# Shaping a nanobody against a YdeI/OmpD-associated family protein

The target is a YdeI/OmpD-associated family protein, possibly just one domain of it. Its site is mostly helical, combining small nonpolar side chains with charged ones. Every structure and outcome here is a computed expectation, and real binding may differ.

Target sequence: MSQDSRVREFIVEPQELLDALRVARAQSYWLDSSATYRHSIISWIEKTKRRGAKMKRIESVVEHCVRGEQIPSHRSS

Starting nanobody (VHH): QVQLQESGGGLVQAGGSLRLSCAASGSILNYLRMGWYRQAPGKQRELVAHSFLAIFTDYADSVKGRFTISRDNAKNTVYLQMNSLKPEDTAVYYCNAKLFGGGGTIDQYWGQGTQVTVSS

Here is the predicted structure of the unmutated complex.
């Protein structure tokens, strides 16, 4: 009998995002966000290959986390 | 409330260097973002350089490799080192900061600006 097991997909946050959340003291908001929201945001950050654009996306995410808000274009409700 | 004061502007020949300073009147240990913007006559204000949480720096393409943003937290000051200046760098340069305001707010402040004039 075959086992039906799924490897749990892990989304690895970019280190720059984790560092910025820590310095901004916004990690708990990020961690309390849904996995769906976090996956959407990380995918958005990593879509761009240009470092400047990636950093701007990280800045926007962190600023929203400081305010206790989700980025409206990425709400996945 | 935070006040931002720019200094270090002036007249310089093309190819020269200037260092701008932006001194904050309060603690900048909590600030989320500090940066430099510039506005030439008849043009929109544009981002020149910014530092996010002292972790990230980014520059306008037109100044990349010539300008360097830095900060000294002990002096509550942000700097813009401007090298290889060109006449098109002529503008009023403004310091901008975003700081935590408490209770989940972010407050934004602008300095009054310092004139940089680059002669050919």
């Amino acid at each position: 009998m075959s086992q039906d097991s799924r490897v749990r997909e892990f989304i690895v946050e970019p280190q720059e995002l984790l560092d910025a959340l820590r310095v901004a003291r916004a990690q708990s908001y990020w961690l309390d966000s849904s996995a769906t929201y976090r996956h959407s945001i990380i995918s958005w950050i990593e879509k761009t290959k240009r470092r400047g654009a990636k950093m701007k996306r990280i800045e926007s995410v962190v600023e929203h986390c400081v305010r206790g808000e989700q980025i409206p274009s990425h709400r996945s409700s | 409330q935070v006040q931002l004061q720019e200094s270090g502007g002036g007249l310089v020949q093309a190819g020269g260097s200037l260092r701008l300073s932006c001194a904050a009147s309060g603690s900048i240990l909590n600030y989320l973002r500090m940066g430099w913007y510039r506005q030439a006559p008849g043009k929109q204000r544009e981002l020149v350089a910014h530092s996010f949480l002292a972790i990230f720096t980014d520059y306008a393409d037109s100044v990349k490799g010539r300008f360097t943003i830095s900060r000294d937290n002990a002096k509550n000051t942000v700097y813009l080192q401007m090298n290889s200046l060109k006449p098109e760098d002529t503008a009023v340069y403004y310091c901008n900061a975003k700081l935590f305001g408490g209770g989940g707010t972010i407050d934004q402040y602008w300095g009054q600006g310092t004139q940089v004039t680059v002669s050919s």

Residues are numbered sequentially along each chain, not by an antibody scheme. The binder's CDR2 initially covers target A20, V23, A24, M55, E59 and V62, while CDR3 reaches target A24, E63, V66 and R67. Each variant is built on the working design, the best so far.

## CDR2 and its neighbours on the helical face

Do L32I and F52Y hurt the binder's predicted binding?

Result: Yes, they hurt it. Binder L32 in CDR1 lay against target E63, and binder F52 in CDR2 against target E59 and V62. The variant has no reliable placement, so the shifted branch and the added hydroxyl cannot be judged separately.

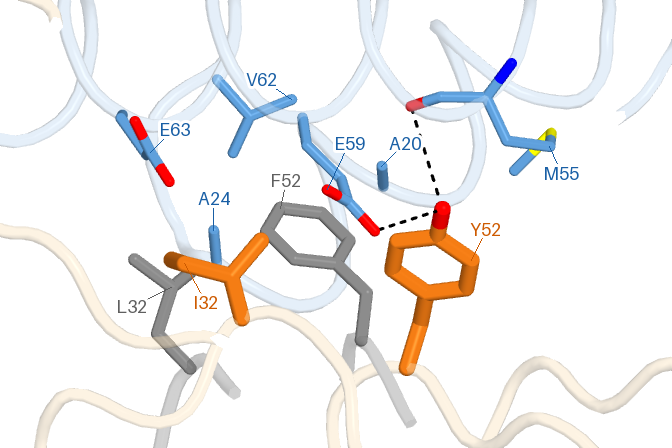
F52Y and L32I near target E59, V62 and E63, with old side chains gray, new ones orange and target residues blue. These views use one predicted model apiece and draw its polar contacts as dashes; the text follows the consensus of the predictions, so the two can differ.

True or false: H50F and F56V would cost the binder some predicted binding.

Result: True, binding is lost. Binder H50 hydrogen-bonded to target E59, which phenylalanine cannot do, and binder F56 spanned target E16, M55 and I58, a long reach for valine. Either could matter, but the new pose is too uncertain to tell.

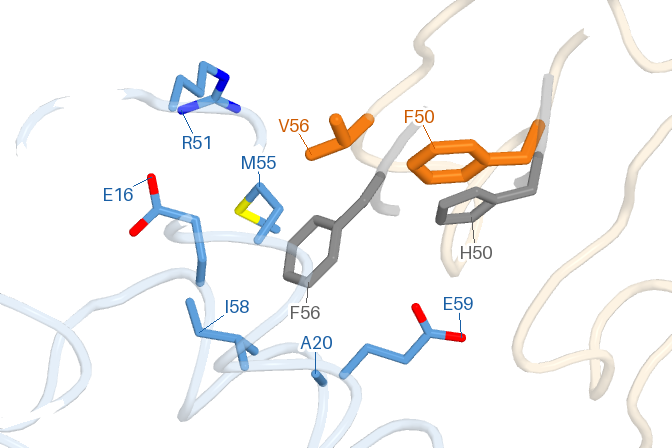
F56V and H50F with target E16, M55, I58 and E59.

Is the F56Y, F100R variant a predicted improvement over the working design?

Result: Yes, and both changes are carried forward. Binder Y56 retains only target M55 from the old ring's partners. In CDR3, F100 rested on target A24 and V66; arginine keeps V66 and hydrogen-bonds to the A24 backbone. That bond may outweigh the reduced packing, though neither change is tested alone.

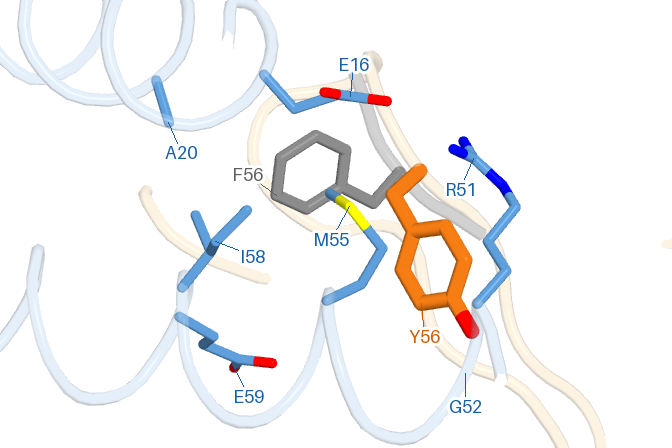
F56Y with target E16, M55 and I58.

State whether L53G with K98R is predicted to be favourable or unfavourable for binding.

Result: Strongly unfavourable. Binder L53 covered target A20, V23 and A24, and binder K98 formed a salt bridge with target E63. No dependable pose emerges. Glycine strips away the nonpolar cover, a plausible cause, although arginine may also fit the bridge poorly.

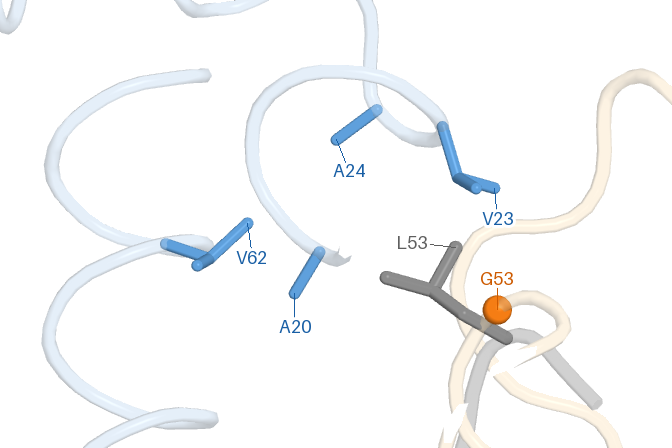
L53G with target A20, V23 and A24.

Are L32I and L53R expected to hurt binding?

Result: Yes, severely, and the binder finds no convincing position. Binder L32 in the working design sits on target A24 and V66, beside L53's patch. Arginine would bring a charge onto that nonpolar surface, but L32I, also present in an earlier setback, may share the blame.

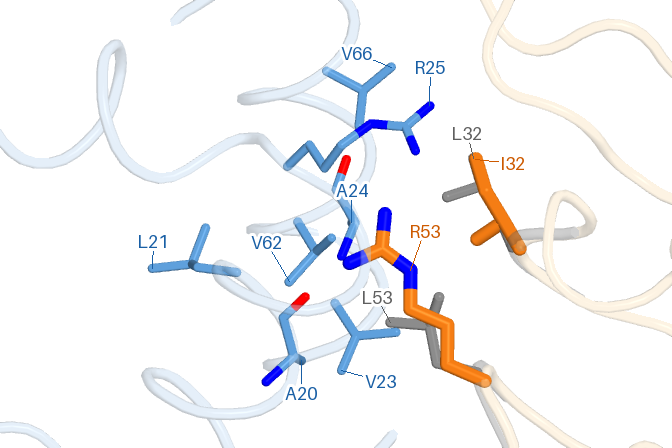
L53R and L32I, overlaid on the working design's pose, with target A20, V23, A24 and V66.

True or false: F52L and G104A would weaken predicted binding.

Result: False; binding is retained, and the working design stays. Binder position 52 trades target A20 and V62 for M55 while keeping E59, and binder A104 meets target R67, which glycine only grazed. The pose shifts, and a new salt bridge from binder K98 to target E59 may offset the loss of binder H50's hydrogen bond.

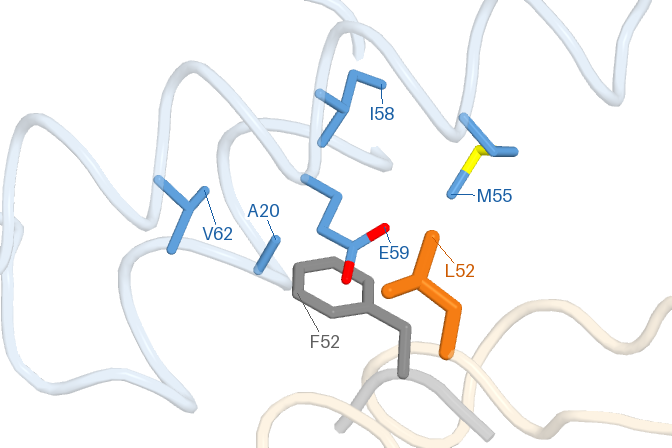
F52L with target A20, M55, E59 and V62.

## The CDR3 edge and the alanine-rich patch

Does the M34V, A54G, G104R variant improve on the working design's predicted binding?

Result: Yes, and all three changes are adopted. Binder positions 34 and 54 have no lasting target contact before or after. Binder R104 lies along target R67 and G68, which glycine scarcely reached. Its long side chain may add useful packing despite the like charge, but the other changes could act through loop shape.

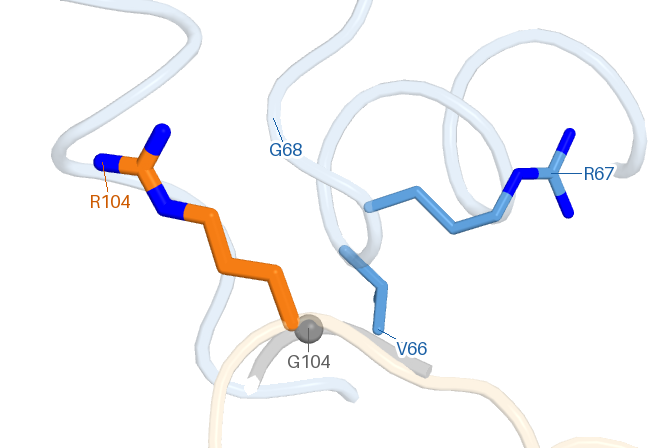
G104R with target V66, R67 and G68.

State whether R100N with I106K should favour or disfavour binding.

Result: The prediction is unfavourable. Binder R100 hydrogen-bonded to the backbone of target A24 and R25; the shorter asparagine reaches only A24, though it still touches V66. Binder I106 lay across target E63, V66 and R67, whereas lysine makes no stable contact. Binder R104 also loses its hold, suggesting a loosened CDR3.

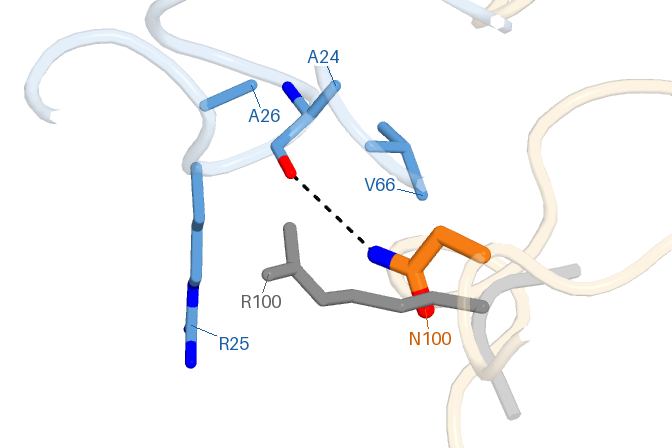
R100N with target A24, R25 and V66.

Do I55L and Q108E hurt predicted binding?

Result: No, they help, and both join the working design. Binder I55 touched only target A20, while leucine reaches D19, A20 and V23. Branching farther from the backbone may suit this shallow surface. Binder position 108 stays clear of the target, although a contribution from its new charge cannot be excluded.

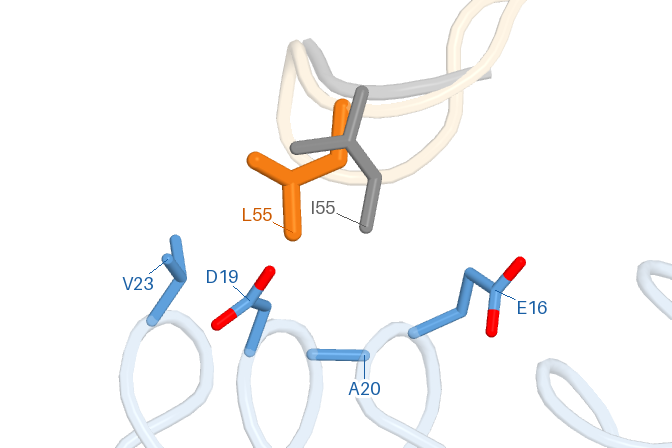
I55L with target D19, A20 and V23.

True or false: L53M and D58Q would cost predicted binding.

Result: True, and the loss is large. Binder M53 touches the same target A20, V23 and A24 as leucine, and binder position 58 still just brushes target K56. Nearby, binder L32 loses target V66 and binder L55 loses target V23. Looser packing or the removed negative charge might matter, but the contacts hardly explain so large a drop.

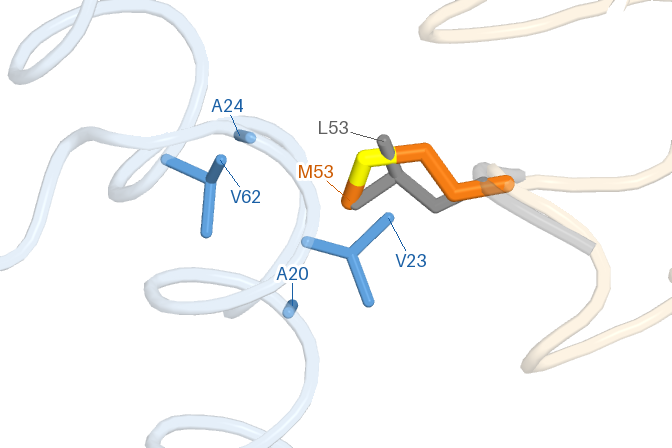
L53M with target A20, V23 and A24.

Is the L55F, I106W variant a better predicted binder than the working design?

Result: No, it is a long step backward. Binder F55 leaves target A20 and V23 for E16, keeps D19 and gains a backbone hydrogen bond to R51. Binder W106 exchanges target R67 for V62 and bonds to the E63 backbone. Meanwhile binder L32 loses target V66 and binder L53 loses target A24, so the bulky rings may displace well-fitted neighbours.

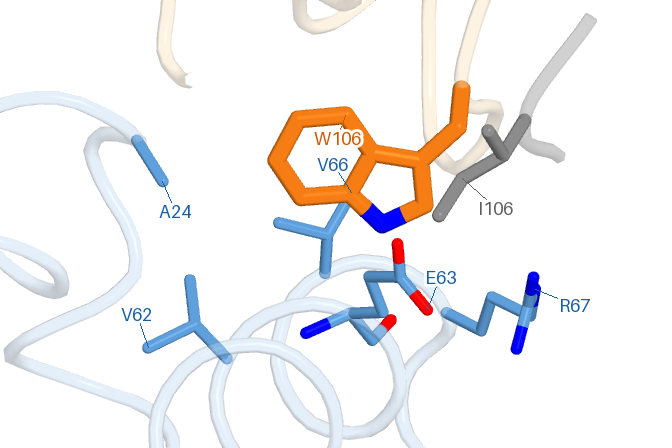
I106W with target V62, E63, V66 and R67.

State whether N30K with I106G is favourable or unfavourable for modelled binding.

Result: Very unfavourable. Binder N30 in CDR1 hydrogen-bonded to target R25, whereas lysine, which shares that arginine's charge, makes no lasting contact. Glycine at binder position 106 abandons target E63, V66 and R67. The pose moves, consistent with losing supports on both sides of the site.

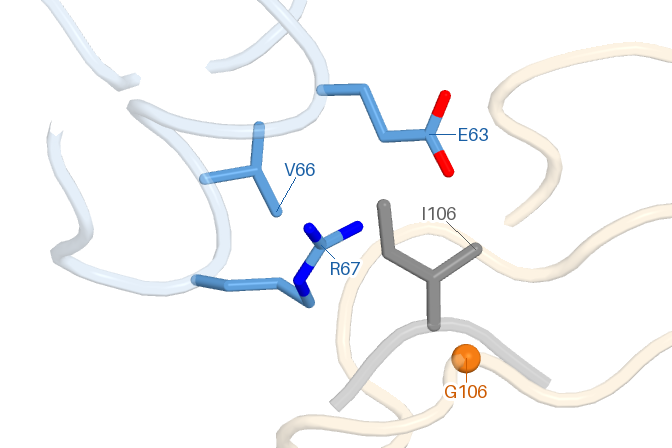
I106G with target E63, V66 and R67.

## Around target M55 and the flanking loops

Are F52I and Y56P predicted to hurt binding?

Result: Yes, badly. Binder F52 covered target E59 and V62, and binder Y56 leaned on target R51 and M55. No trustworthy pose remains. Leucine was tolerated at binder position 52, so losing that ring is an incomplete explanation; isoleucine's shape or proline's backbone constraint may disturb CDR2.

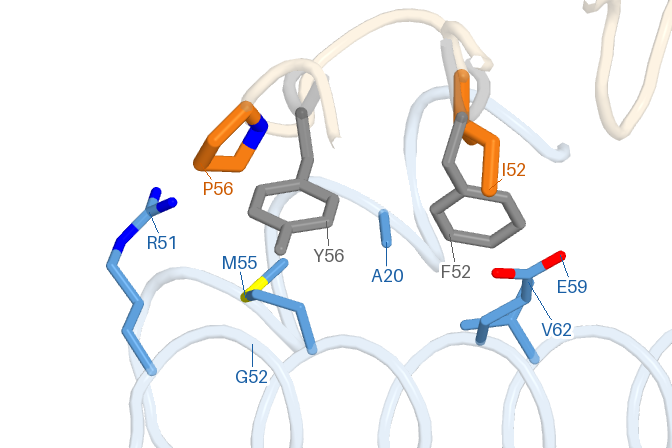
F52I and Y56P, overlaid on the working design's pose, with target R51, M55, E59 and V62.

True or false: N30R, H50W and I106N would reduce expected binding.

Result: True, by a wide margin. Binder R30 loses the hydrogen bond to target R25, and binder N106 leaves isoleucine's patch. Binder H50, only skimming target E59 in this model, becomes a tryptophan against target M55 and K56. The binder shifts, and new CDR2 packing apparently cannot repay the loss of binder L32's contacts and R100's bond to target A24.

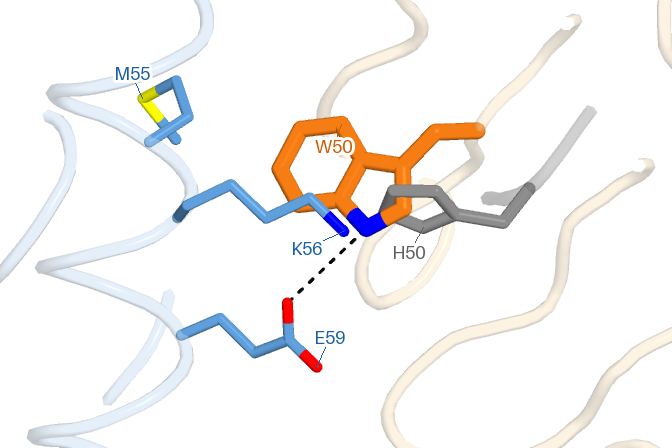
H50W with target M55, K56 and E59.

Is the Y56F, R104G variant a predicted improvement?

Result: No, it is on par, so the working design stands. Both changes restore starting residues. Binder F56 gives up target R51 but spreads over E16, A20, M55, I58 and E59, while binder G104 loses the packing on target R67 and G68. The effects may cancel, or both may be small.

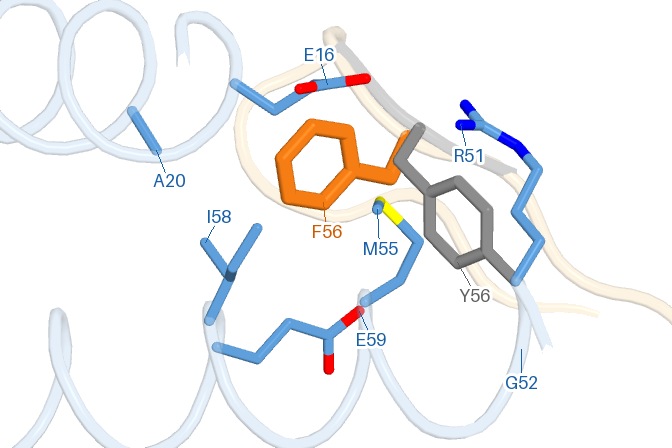
Y56F with target E16, A20, M55, I58 and E59.

State whether Y31L with Y56T is likely to be favourable for predicted binding.

Result: Unfavourable. Binder position 31 in CDR1 has no steady partner on the target with either residue. Binder T56 keeps target M55 but loses R51, suggesting that a small polar side chain covers this area less well than a ring.

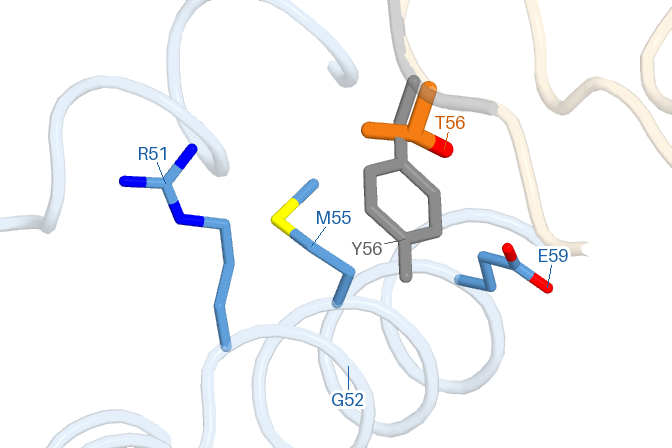
Y56T with target R51 and M55.

Do Y31L and G103R hurt computed binding?

Result: No, they help, and both are kept. Neither binder position holds a target contact before or after, so the contacts do not explain the gain. Y31L's presence here does make Y56T the likelier cause of the previous decline.

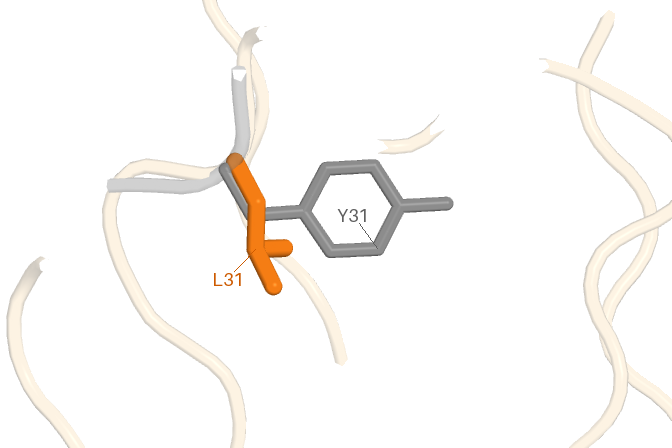
Y31L, with no target residue close enough to be drawn.

True or false: R100S, R104T and I106N would sacrifice predicted binding.

Result: True, a great deal of it. Binder S100 still touches target V66 but loses the backbone bonds to A24 and R25. Binder T104 lets go of target R67 and G68, and binder N106 of target E63, V66 and R67. These polar replacements seem to lack the reach or nonpolar surface to seat CDR3.

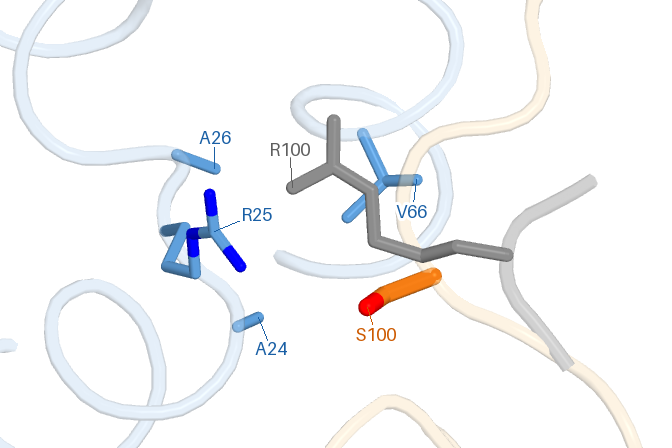
R100S with target A24, R25 and V66.

Is the Y56D, R104Y variant expected to bind better than the working design?

Result: No, far worse. Binder D56 still touches target M55, and binder Y104 keeps target R67 and G68, but binder H50 loses its hydrogen bond to target E59. Aspartate's charge may be unwelcome near that glutamate, although the tyrosine's role is not separated.

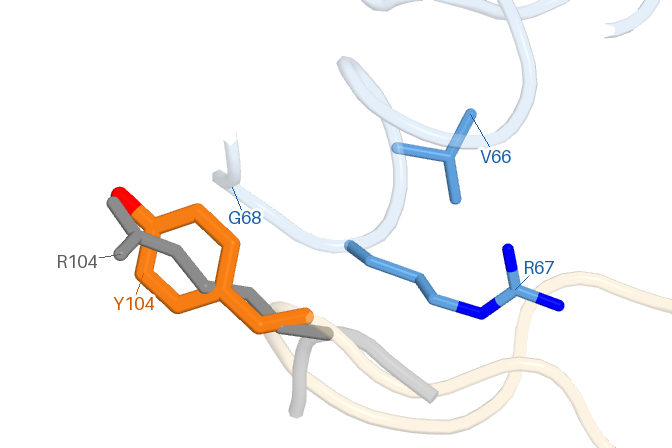
R104Y with target R67 and G68.

## The whole interface

The best design overall carries Y31L, M34V, A54G, I55L, F56Y, F100R, G103R, G104R and Q108E. It is predicted to bind far better than the start, with moderate confidence in the modelled interface.

Final sequence: QVQLQESGGGLVQAGGSLRLSCAASGSILNLLRVGWYRQAPGKQRELVAHSFLGLYTDYADSVKGRFTISRDNAKNTVYLQMNSLKPEDTAVYYCNAKLRGGRRTIDEYWGQGTQVTVSS

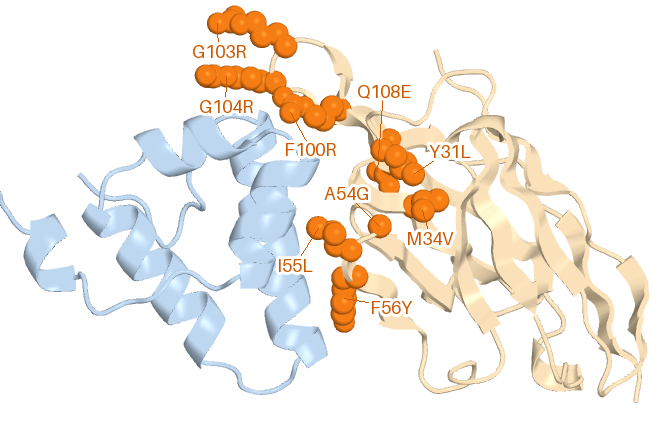
The final complex, with the target pale blue, the binder pale orange and side chains that differ from the start as orange spheres.

Because changes came in groups, the preferences are inferences. The predictions favor medium-sized nonpolar side chains over the centre of the site: binder L53 and L55 around target A20 and V23, binder L32 on target A24 and V66, and binder I106 across target E63, V66 and R67. They also favor an aromatic ring at binder position 56 against target M55, and phenylalanine or leucine at binder position 52.

Around that core, the favored design pairs binder R33 and H50 with target E59, and binder K98 with target E63. Binder R100 supplies a long hydrogen-bond donor for the backbone of target A24 and R25, while arginine at binder position 104 appears less essential.

The predictions argue against replacing binder L53 or I106, crowding binder position 55 with a ring, shortening binder R100, putting a positive charge at binder position 30, or placing a small or acidic residue at binder position 56.